The binder covers one edge of a β-sheet in a Dabb family protein from Oscillospiraceae, along with the adjoining face of that sheet. All structures here are computed, and the effect of each sequence change is inferred from a model's assessment of the interface, not measured.

Target sequence: MIRHIVMWKLTDEAKNSNLQGFVADLQSKFKALIGLVDGLMEIELGLTYEASDYPLVLCCKFTSKEALEGYQVHPAHLAIKDCIKKNTSARIAADYEA

Starting binder, an 83-residue minibinder: SSLPALDRSALVLLLALIMSDENAKPVVNIKQTAPSKKADKEAVEQFEQFLKFAKSKGINFHVSRTVYDDDDDYTVSYTIEAR

Here is the predicted structure of the unmutated complex.
Amino acid sequence: MIRHIVMWKLTDEAKNSNLQGFVADLQSKFKALIGLVDGLMEIELGLTYEASDYPLVLCCKFTSKEALEGYQVHPAHLAIKDCIKKNTSARIAADYEA
Amino acid sequence: SSLPALDRSALVLLLALIMSDENAKPVVNIKQTAPSKKADKEAVEQFEQFLKFAKSKGINFHVSRTVYDDDDDYTVSYTIEAR
């Protein structure tokens, strides 16, 4: 299994507008990828409870490295990535076998 | 026991989280996109301090670091192995 964890820093605009609506919309879009993206087992997006420089967190589980690679180029994921890029200012991601 | 009061850069926090995963294999790939160059320098300094602390506790990390510096993107990639 491959774990994929991503954390983002939000822009000031994203934090100061309808943040809850933004996150809820993204959660729905990410959840819709289950059954659409081959080998995507689990996906969950959330905000940290405490103040954090990188409060937007995505946790994914894939069956294989190949499944993760397919996810990264999948059109439905690319559409979500564009939305996130407009509302974030920094990103860190970790990939590891577990 | 908990980690010492080190700087809480996203890199160190993410690595510490992964180290707590009992099922994790010893190799992690980390990619960081769009840090400012100042923030990246600070993160590297904090990471170096974390590595020294881990070594004093018997954990040795082997680290490969690659930087891509483009006008639109600044990215840093790590391969980190615990031995």

The binder's first strand pairs with the target's last, forming backbone hydrogen bonds from Asn29, Lys31 and Thr33 to target Asp95, Ala93 and Arg91. Its first helix and the following loop lie across target Ile5, Tyr54, Ile92, Ala94 and Tyr96. Every substitution below is in the binder, and each variant is built from and compared with the best design so far.

The first variant combines p.Leu17Ile and p.Ile30Phe. Leu17, in the first helix, grazes target Ile5, while Ile30, in the pairing strand, rests on target Ile92 and Ala94. The variant ranks far lower, and the model cannot place it reliably. The ring may crowd the strand pairing, but the two effects cannot be separated.

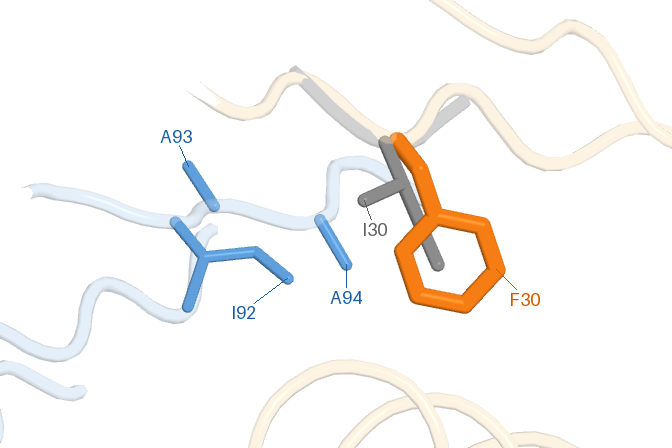
Binder p.Ile30Phe near target Ile92, Ala93 and Ala94, with the old side chain gray, the new one orange and target residues blue. The close-ups each come from a single predicted structure, whose polar contacts are dashed; a bond that most other predictions lack is treated as absent in the text.

Next, p.Ile18Phe replaces a first-helix residue that leans on target Tyr96. By the model, this variant is much less likely to bind. No dependable pose emerges, perhaps because there is too little room for another ring beside the tyrosine.

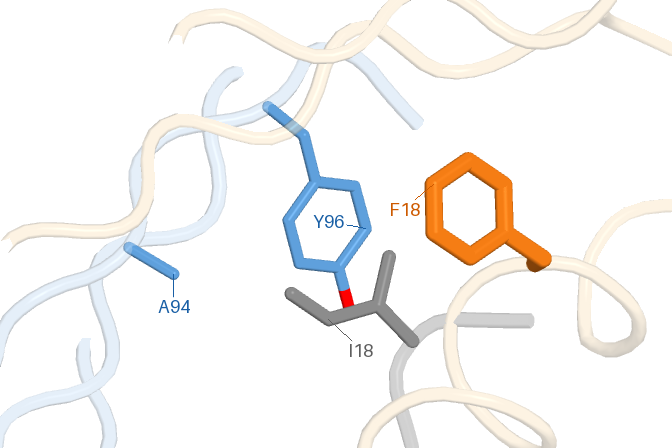
Binder p.Ile18Phe by target Ala94 and Tyr96, overlaid on the earlier pose.

The substitutions p.Leu14Tyr and p.Asn23Ser come together. Leu14 reaches from the helix to target Ile5, Ile92 and Ala94, and loop residue Asn23 touches target Ala98. The result is a far poorer predicted binder with no settled placement. A bulky, hydroxyl-bearing ring may suit that nonpolar patch badly, though the loop change could contribute.

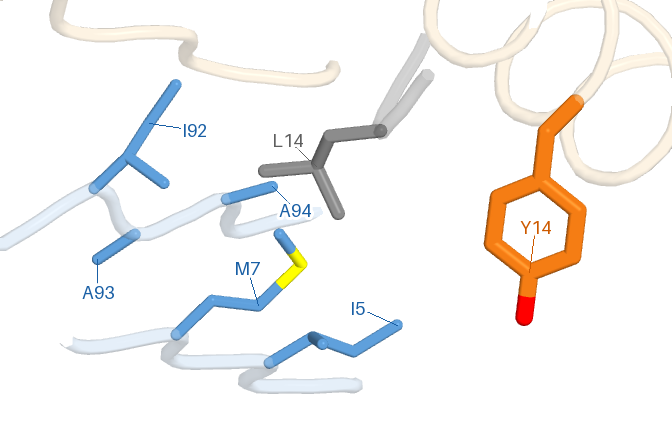
Binder p.Leu14Tyr among target Ile5, Met7, Ile92 and Ala94, overlaid on the earlier pose.

With p.Ile18Leu, the side chain against target Tyr96 keeps its size but branches farther from the backbone. The variant ranks much worse, and its pose is uncertain. Shape therefore seems to matter here as well as hydrophobicity.

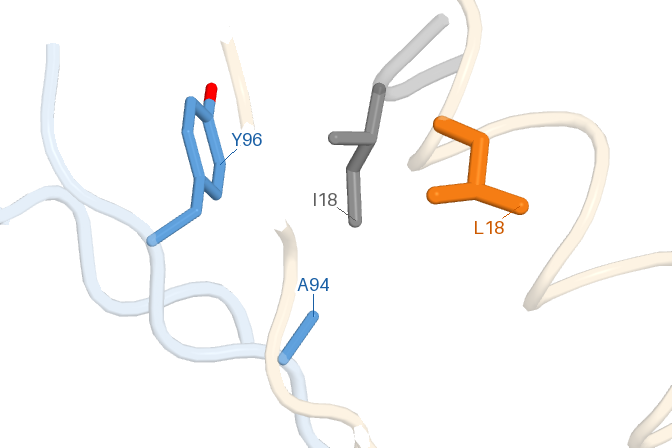
Binder p.Ile18Leu beside target Ala94 and Tyr96.

Another variant carries p.Ile18Ala, p.Lys31Asp and p.Gln32Ser. Ile18 touches target Tyr96, the Lys31 backbone bonds to target Ala93, and Gln32 lies against target Ile92. It is expected to be a much weaker binder, and has no reliable pose. Aspartate generally favors strands poorly and might unsettle the pairing, but no substitution is isolated.

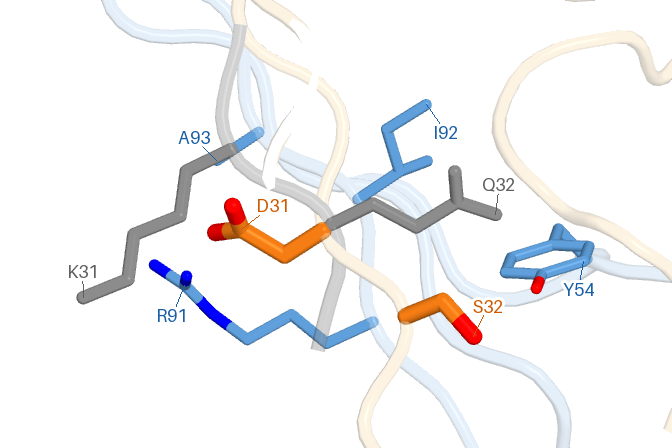
Binder p.Lys31Asp and p.Gln32Ser near target Arg91, Ile92 and Ala93, overlaid on the earlier pose.

The next set is p.Leu6Pro, p.Leu11Met and p.Asn29Thr. Leu6 sits in a loop without lasting target contact, Leu11 meets target Ile92, and the Asn29 backbone bonds to target Asp95. This variant ranks higher, and all three substitutions are carried forward. Met11 and Thr29 keep their predecessors' contacts, and Pro6 remains uninvolved. Binder Asp40 gains a salt bridge to target Lys9 and a hydrogen bond to target Tyr54, while binder Ala10 and Leu14 leave target Ile92 and binder Asp21 loses its hydrogen bond to target Tyr96. Threonine's preference for strands may help, although the credit belongs to the set.

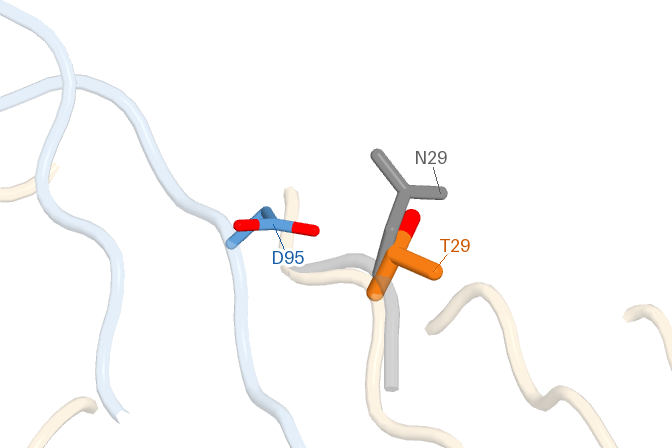
Binder p.Asn29Thr beside target Asp95.

Then come p.Ile18Ser, p.Ala24Thr and p.Asp40Ser. Ile18 and loop residue Ala24 both touch target Tyr96, and Asp40, in the second helix, contacts target Lys9, Tyr54 and Ala90. The variant ranks far lower and cannot be positioned with confidence. Added hydroxyls around the tyrosine ring or the missing charge could be responsible.

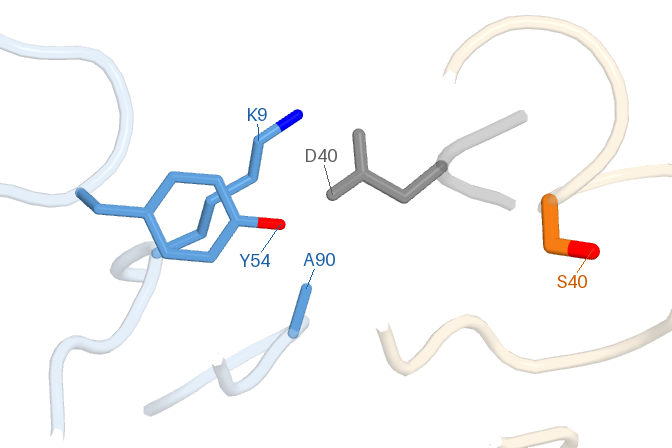
Binder p.Asp40Ser near target Lys9, Tyr54 and Ala90, overlaid on the earlier pose.

In the binder's third strand, p.Asp73Lys reverses the charge of a residue salt-bridged to target Lys85. The model rates binding as much less likely. Lys73 only brushes that lysine, and binder Asp40 loses its bonds to target Lys9 and Tyr54. Binder Leu14 and Asp21 gain contacts, but replacing attraction with repulsion probably outweighs them.

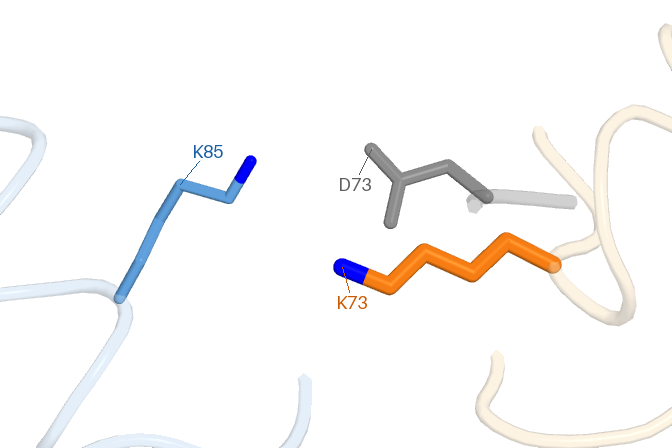
Binder p.Asp73Lys beside target Lys85.

On its own, p.Ile18Ala trims the side chain facing target Tyr96 to a methyl group. The variant is a better predicted binder and becomes the best design so far. Ala18 still touches the tyrosine, and binder Leu14 now also reaches target Met7, Ile92 and Ala93. A small residue plausibly lets the helix settle closer, consistent with the results for phenylalanine and leucine. The earlier variant containing Ala18 had other substitutions and a different parent.

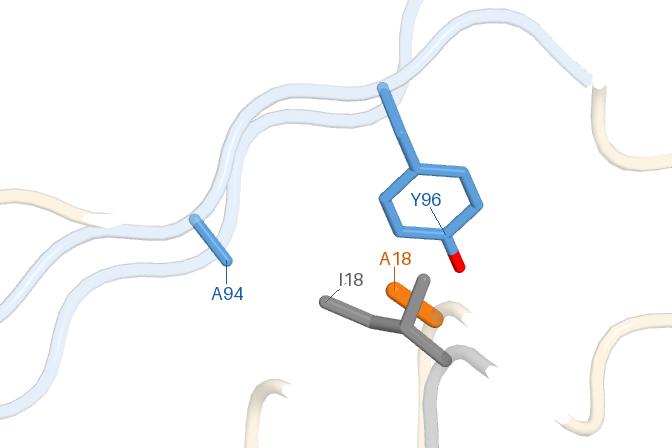
Binder p.Ile18Ala beside target Ala94 and Tyr96.

The following variant pairs p.Thr33Ile with p.Thr66Ser. The Thr33 backbone bonds to target Arg91, whereas Thr66, in the second strand, makes no regular target contact. It ranks much worse. Ile33 retains the bond and adds side-chain contact with the arginine, while binder Asp40 leaves target Ala90. These small shifts do not explain the drop.

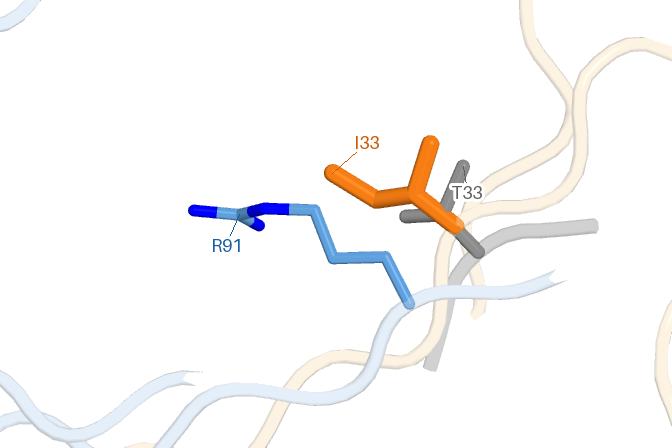
Binder p.Thr33Ile beside target Arg91.

The substitutions p.Ile30Phe and p.Lys31Asp alter neighbors in the pairing strand, where Ile30 rests on target Ala94 and Lys31 bonds to the target Ala93 backbone. Predicted binding is far weaker, with no trustworthy pose. Added bulk, or an acid near target Asp95, could disturb the pairing.

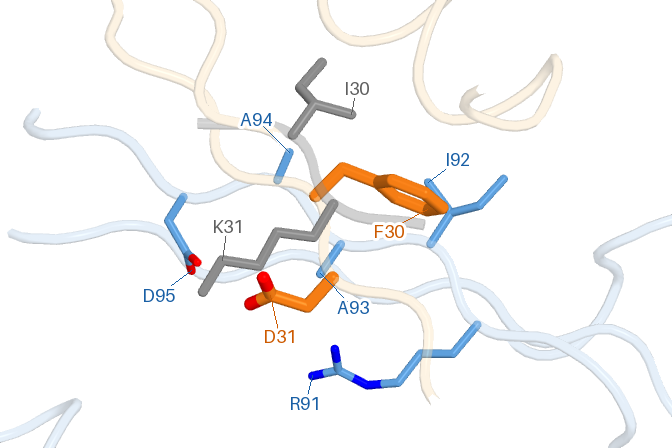
Binder p.Ile30Phe and p.Lys31Asp along target Arg91 to Asp95, overlaid on the earlier pose.

A further variant has only p.Ile30Phe, replacing the isoleucine against target Ala94. It ranks far lower, so this substitution suffices for a large loss. Phe30 still touches the alanine, but binder Asp40 separates from target Lys9 and Ala90. The ring may alter how the binder sits against the sheet.

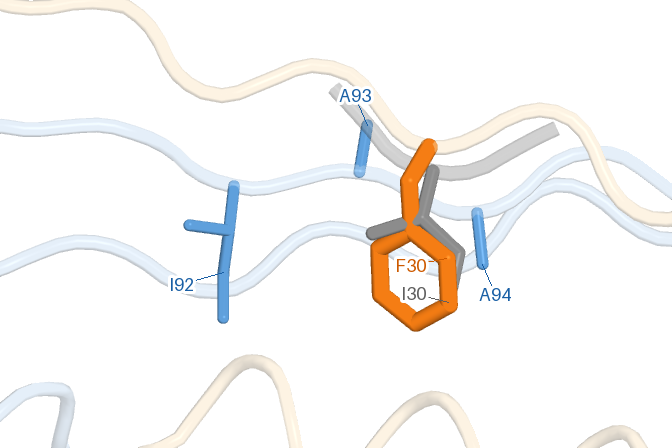
Binder p.Ile30Phe beside target Ile92, Ala93 and Ala94.

Next are p.Gln32Ser and p.Lys52Asn. Gln32 lies on target Ile92, and Lys52, in the second helix, has no consistent target partner. The variant is more likely to bind, by the model, and both substitutions are kept. Ser32 just skims target Arg91 and Ile92, and Asn52 gains no partner. Binder Asp40 loses its contacts with target Lys9, Tyr54 and Ala90, so these appear dispensable. The contacts offer no clear reason for the gain, and neither substitution is tested alone.

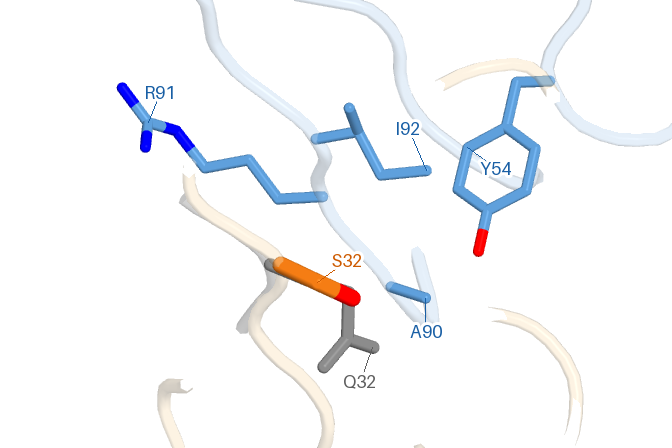
Binder p.Gln32Ser near target Tyr54, Ala90, Arg91 and Ile92.

The substitution p.Leu13Ala shortens a first-helix residue with no sustained target contact. The ranking is essentially unchanged, and the substitution is not kept. Ala13 likewise stays out of the interface, though binder Ala10 picks up target Ile92. The leucine apparently contributes little.

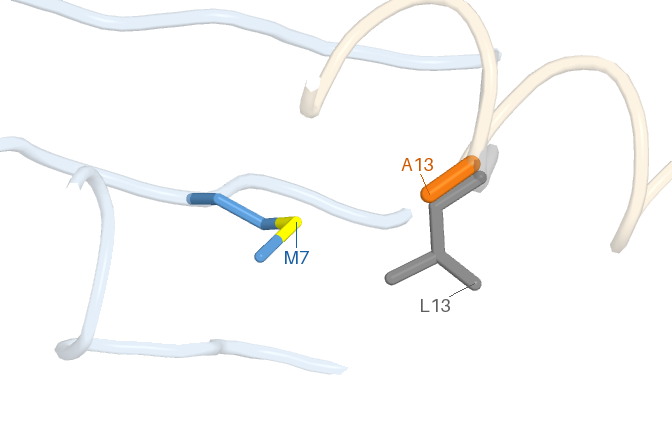
Binder p.Leu13Ala with target Met7.

The pair p.Leu17Ile and p.Ile30Phe is now applied to the best design so far, in which Leu17 lightly touches target Tyr96 and Ile30 grazes target Ala93 and Ala94. It gives a much poorer predicted binder. Ile17 brushes target Ile5 and Tyr96, Phe30 presses on target Ile92 and Ala93, and binder Ala10 leaves target Met7. Phe30 could account for the loss, leaving the effect of Ile17 unknown.

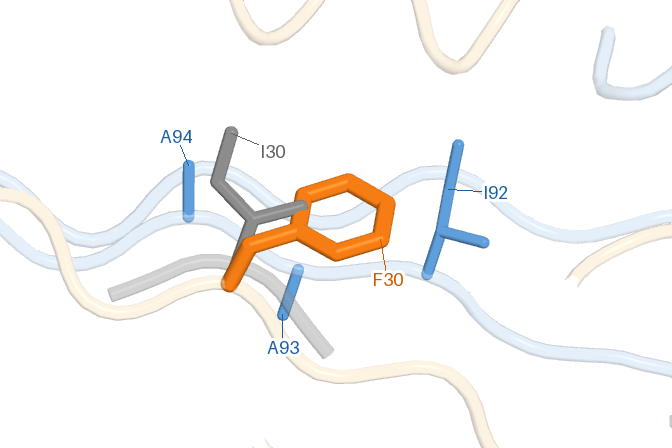
Binder p.Ile30Phe against target Ile92, Ala93 and Ala94.

Made singly, p.Thr33Ile changes the residue whose backbone bonds to target Arg91. This variant ranks far worse. The bond survives, Ile33 lies against the arginine, and binder Ala10 gains target Ile92. Added contacts do not explain a loss, but threonine's hydroxyl may suit this charged neighborhood better than a hydrocarbon.

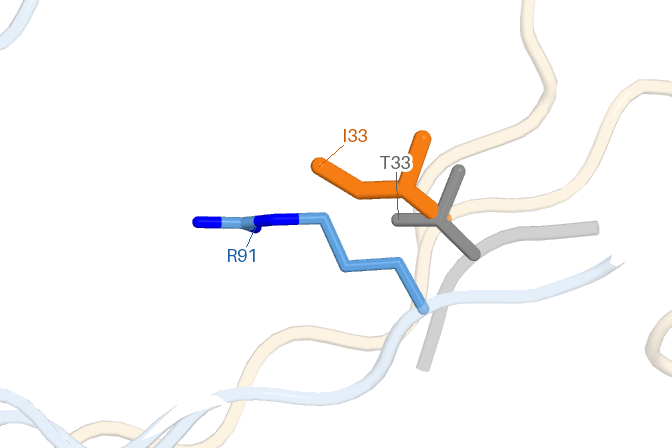
Binder p.Thr33Ile next to target Arg91.

The combination of p.Ile30Phe and p.Lys31Asp also returns, with Ile30 now just reaching target Ala93 and Ala94, and Lys31 still bonded to target Ala93. The model expects a far weaker binder. The strand slips two residues along the target: binder Val27, Thr29 and Asp31 pair with target Asp95, Ala93 and Arg91. Asp31 also forms a salt bridge with that arginine, and Phe30 moves onto target Ala90. Binder Ala18 and Asp21 lose target Tyr96, and Asp21 its salt bridge to target Arg3, which the new bonds apparently cannot offset.

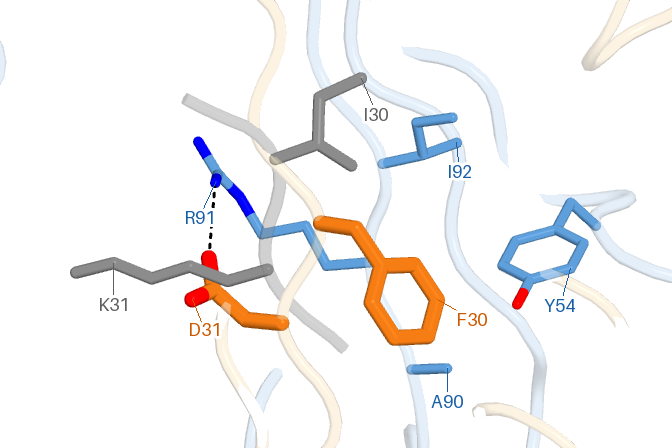
Binder p.Ile30Phe and p.Lys31Asp near target Tyr54, Ala90, Arg91 and Ile92, with the old binder overlaid on the new pose.

In the loop after the first helix, p.Asp21Gly accompanies p.Lys25Glu. Asp21 forms a salt bridge with target Arg3 and both touches and hydrogen-bonds to target Tyr96. Lys25 lies against target Glu97 and pairs with its backbone. The variant ranks much lower. The binder shifts, neither new residue holds a contact, and binder Ala24 leaves target Tyr96. Glycine likely removes an anchor, while glutamate may repel target Glu97, but their shares are unknown.

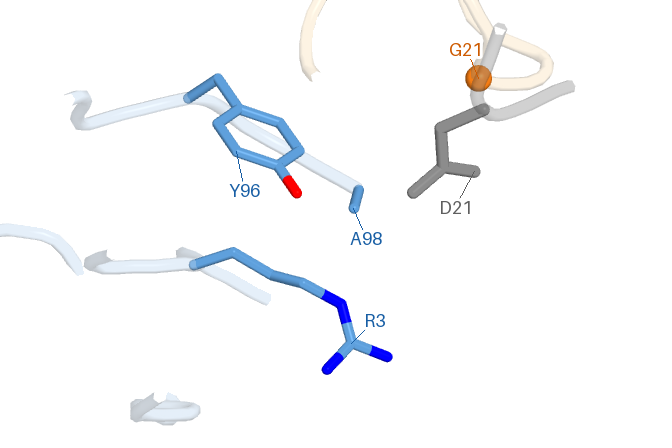
Binder p.Asp21Gly near target Arg3, Tyr96 and Ala98.

Another variant joins p.Asn23Asp to p.Lys31Tyr. Asn23 skims target Glu97 and Ala98, and the Lys31 backbone bonds to target Ala93. It is a poorer predicted binder. Asp23 keeps the light contacts, and Tyr31 keeps the backbone bond while lying on target Ala93 and Asp95 and hydrogen-bonding to the latter. Binder Ala10 loses target Met7. Both substitutions make the binder more negative near acidic target residues, which may outweigh the extra contact.

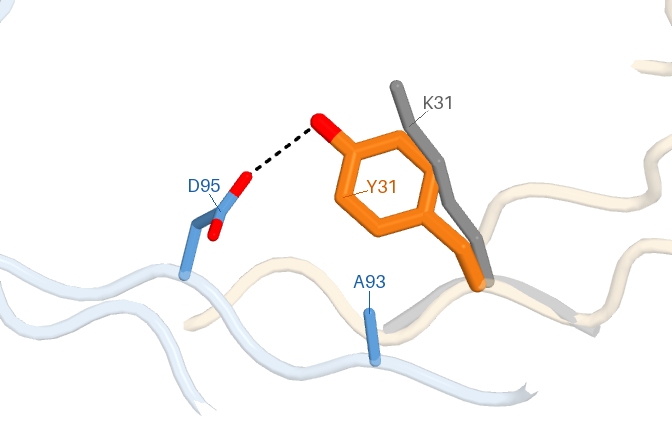
Binder p.Lys31Tyr beside target Ala93 and Asp95.

The best design overall is the variant that introduces p.Gln32Ser and p.Lys52Asn, on top of p.Leu6Pro, p.Leu11Met, p.Asn29Thr and p.Ile18Ala. It ranks far higher than the starting binder, and its interface is predicted with confidence.

Final sequence: SSLPAPDRSAMVLLLALAMSDENAKPVVTIKSTAPSKKADKEAVEQFEQFLNFAKSKGINFHVSRTVYDDDDDYTVSYTIEAR

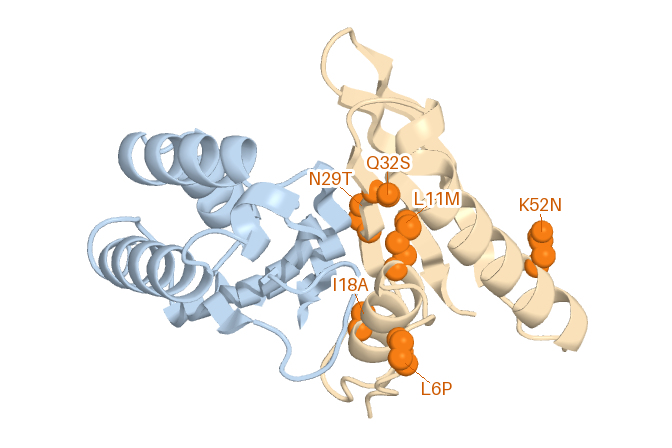
The final complex, with the target pale blue, the binder pale orange and side chains that differ from the start as orange spheres.

The predictions favor a binder that extends the target's sheet in the original register, with binder Lys25, Thr29, Lys31 and Thr33 pairing with target Glu97, Asp95, Ala93 and Arg91. Along that strand they prefer isoleucine to phenylalanine at 30 and threonine to isoleucine at 33. Nonpolar side chains of modest size suit the sheet's face: binder Leu14 covers target Ile5, Met7 and Ile92 to Ala94, flanked by binder Ala10 and Met11. At binder position 18, alanine is the preferred partner for target Tyr96, with binder Ala24 and Val28 also touching the ring.

The model also favors complementary charges, with binder Asp21 at target Arg3, Lys25 at target Glu97, and an acid at binder position 73 near target Lys85. It argues against larger rings at binder positions 18 and 30 and against like charges facing each other. Tyrosine at 14 and aspartate at 31 are also suspect, though they appear only in combinations. Extra contacts alone do not make a better predicted binder.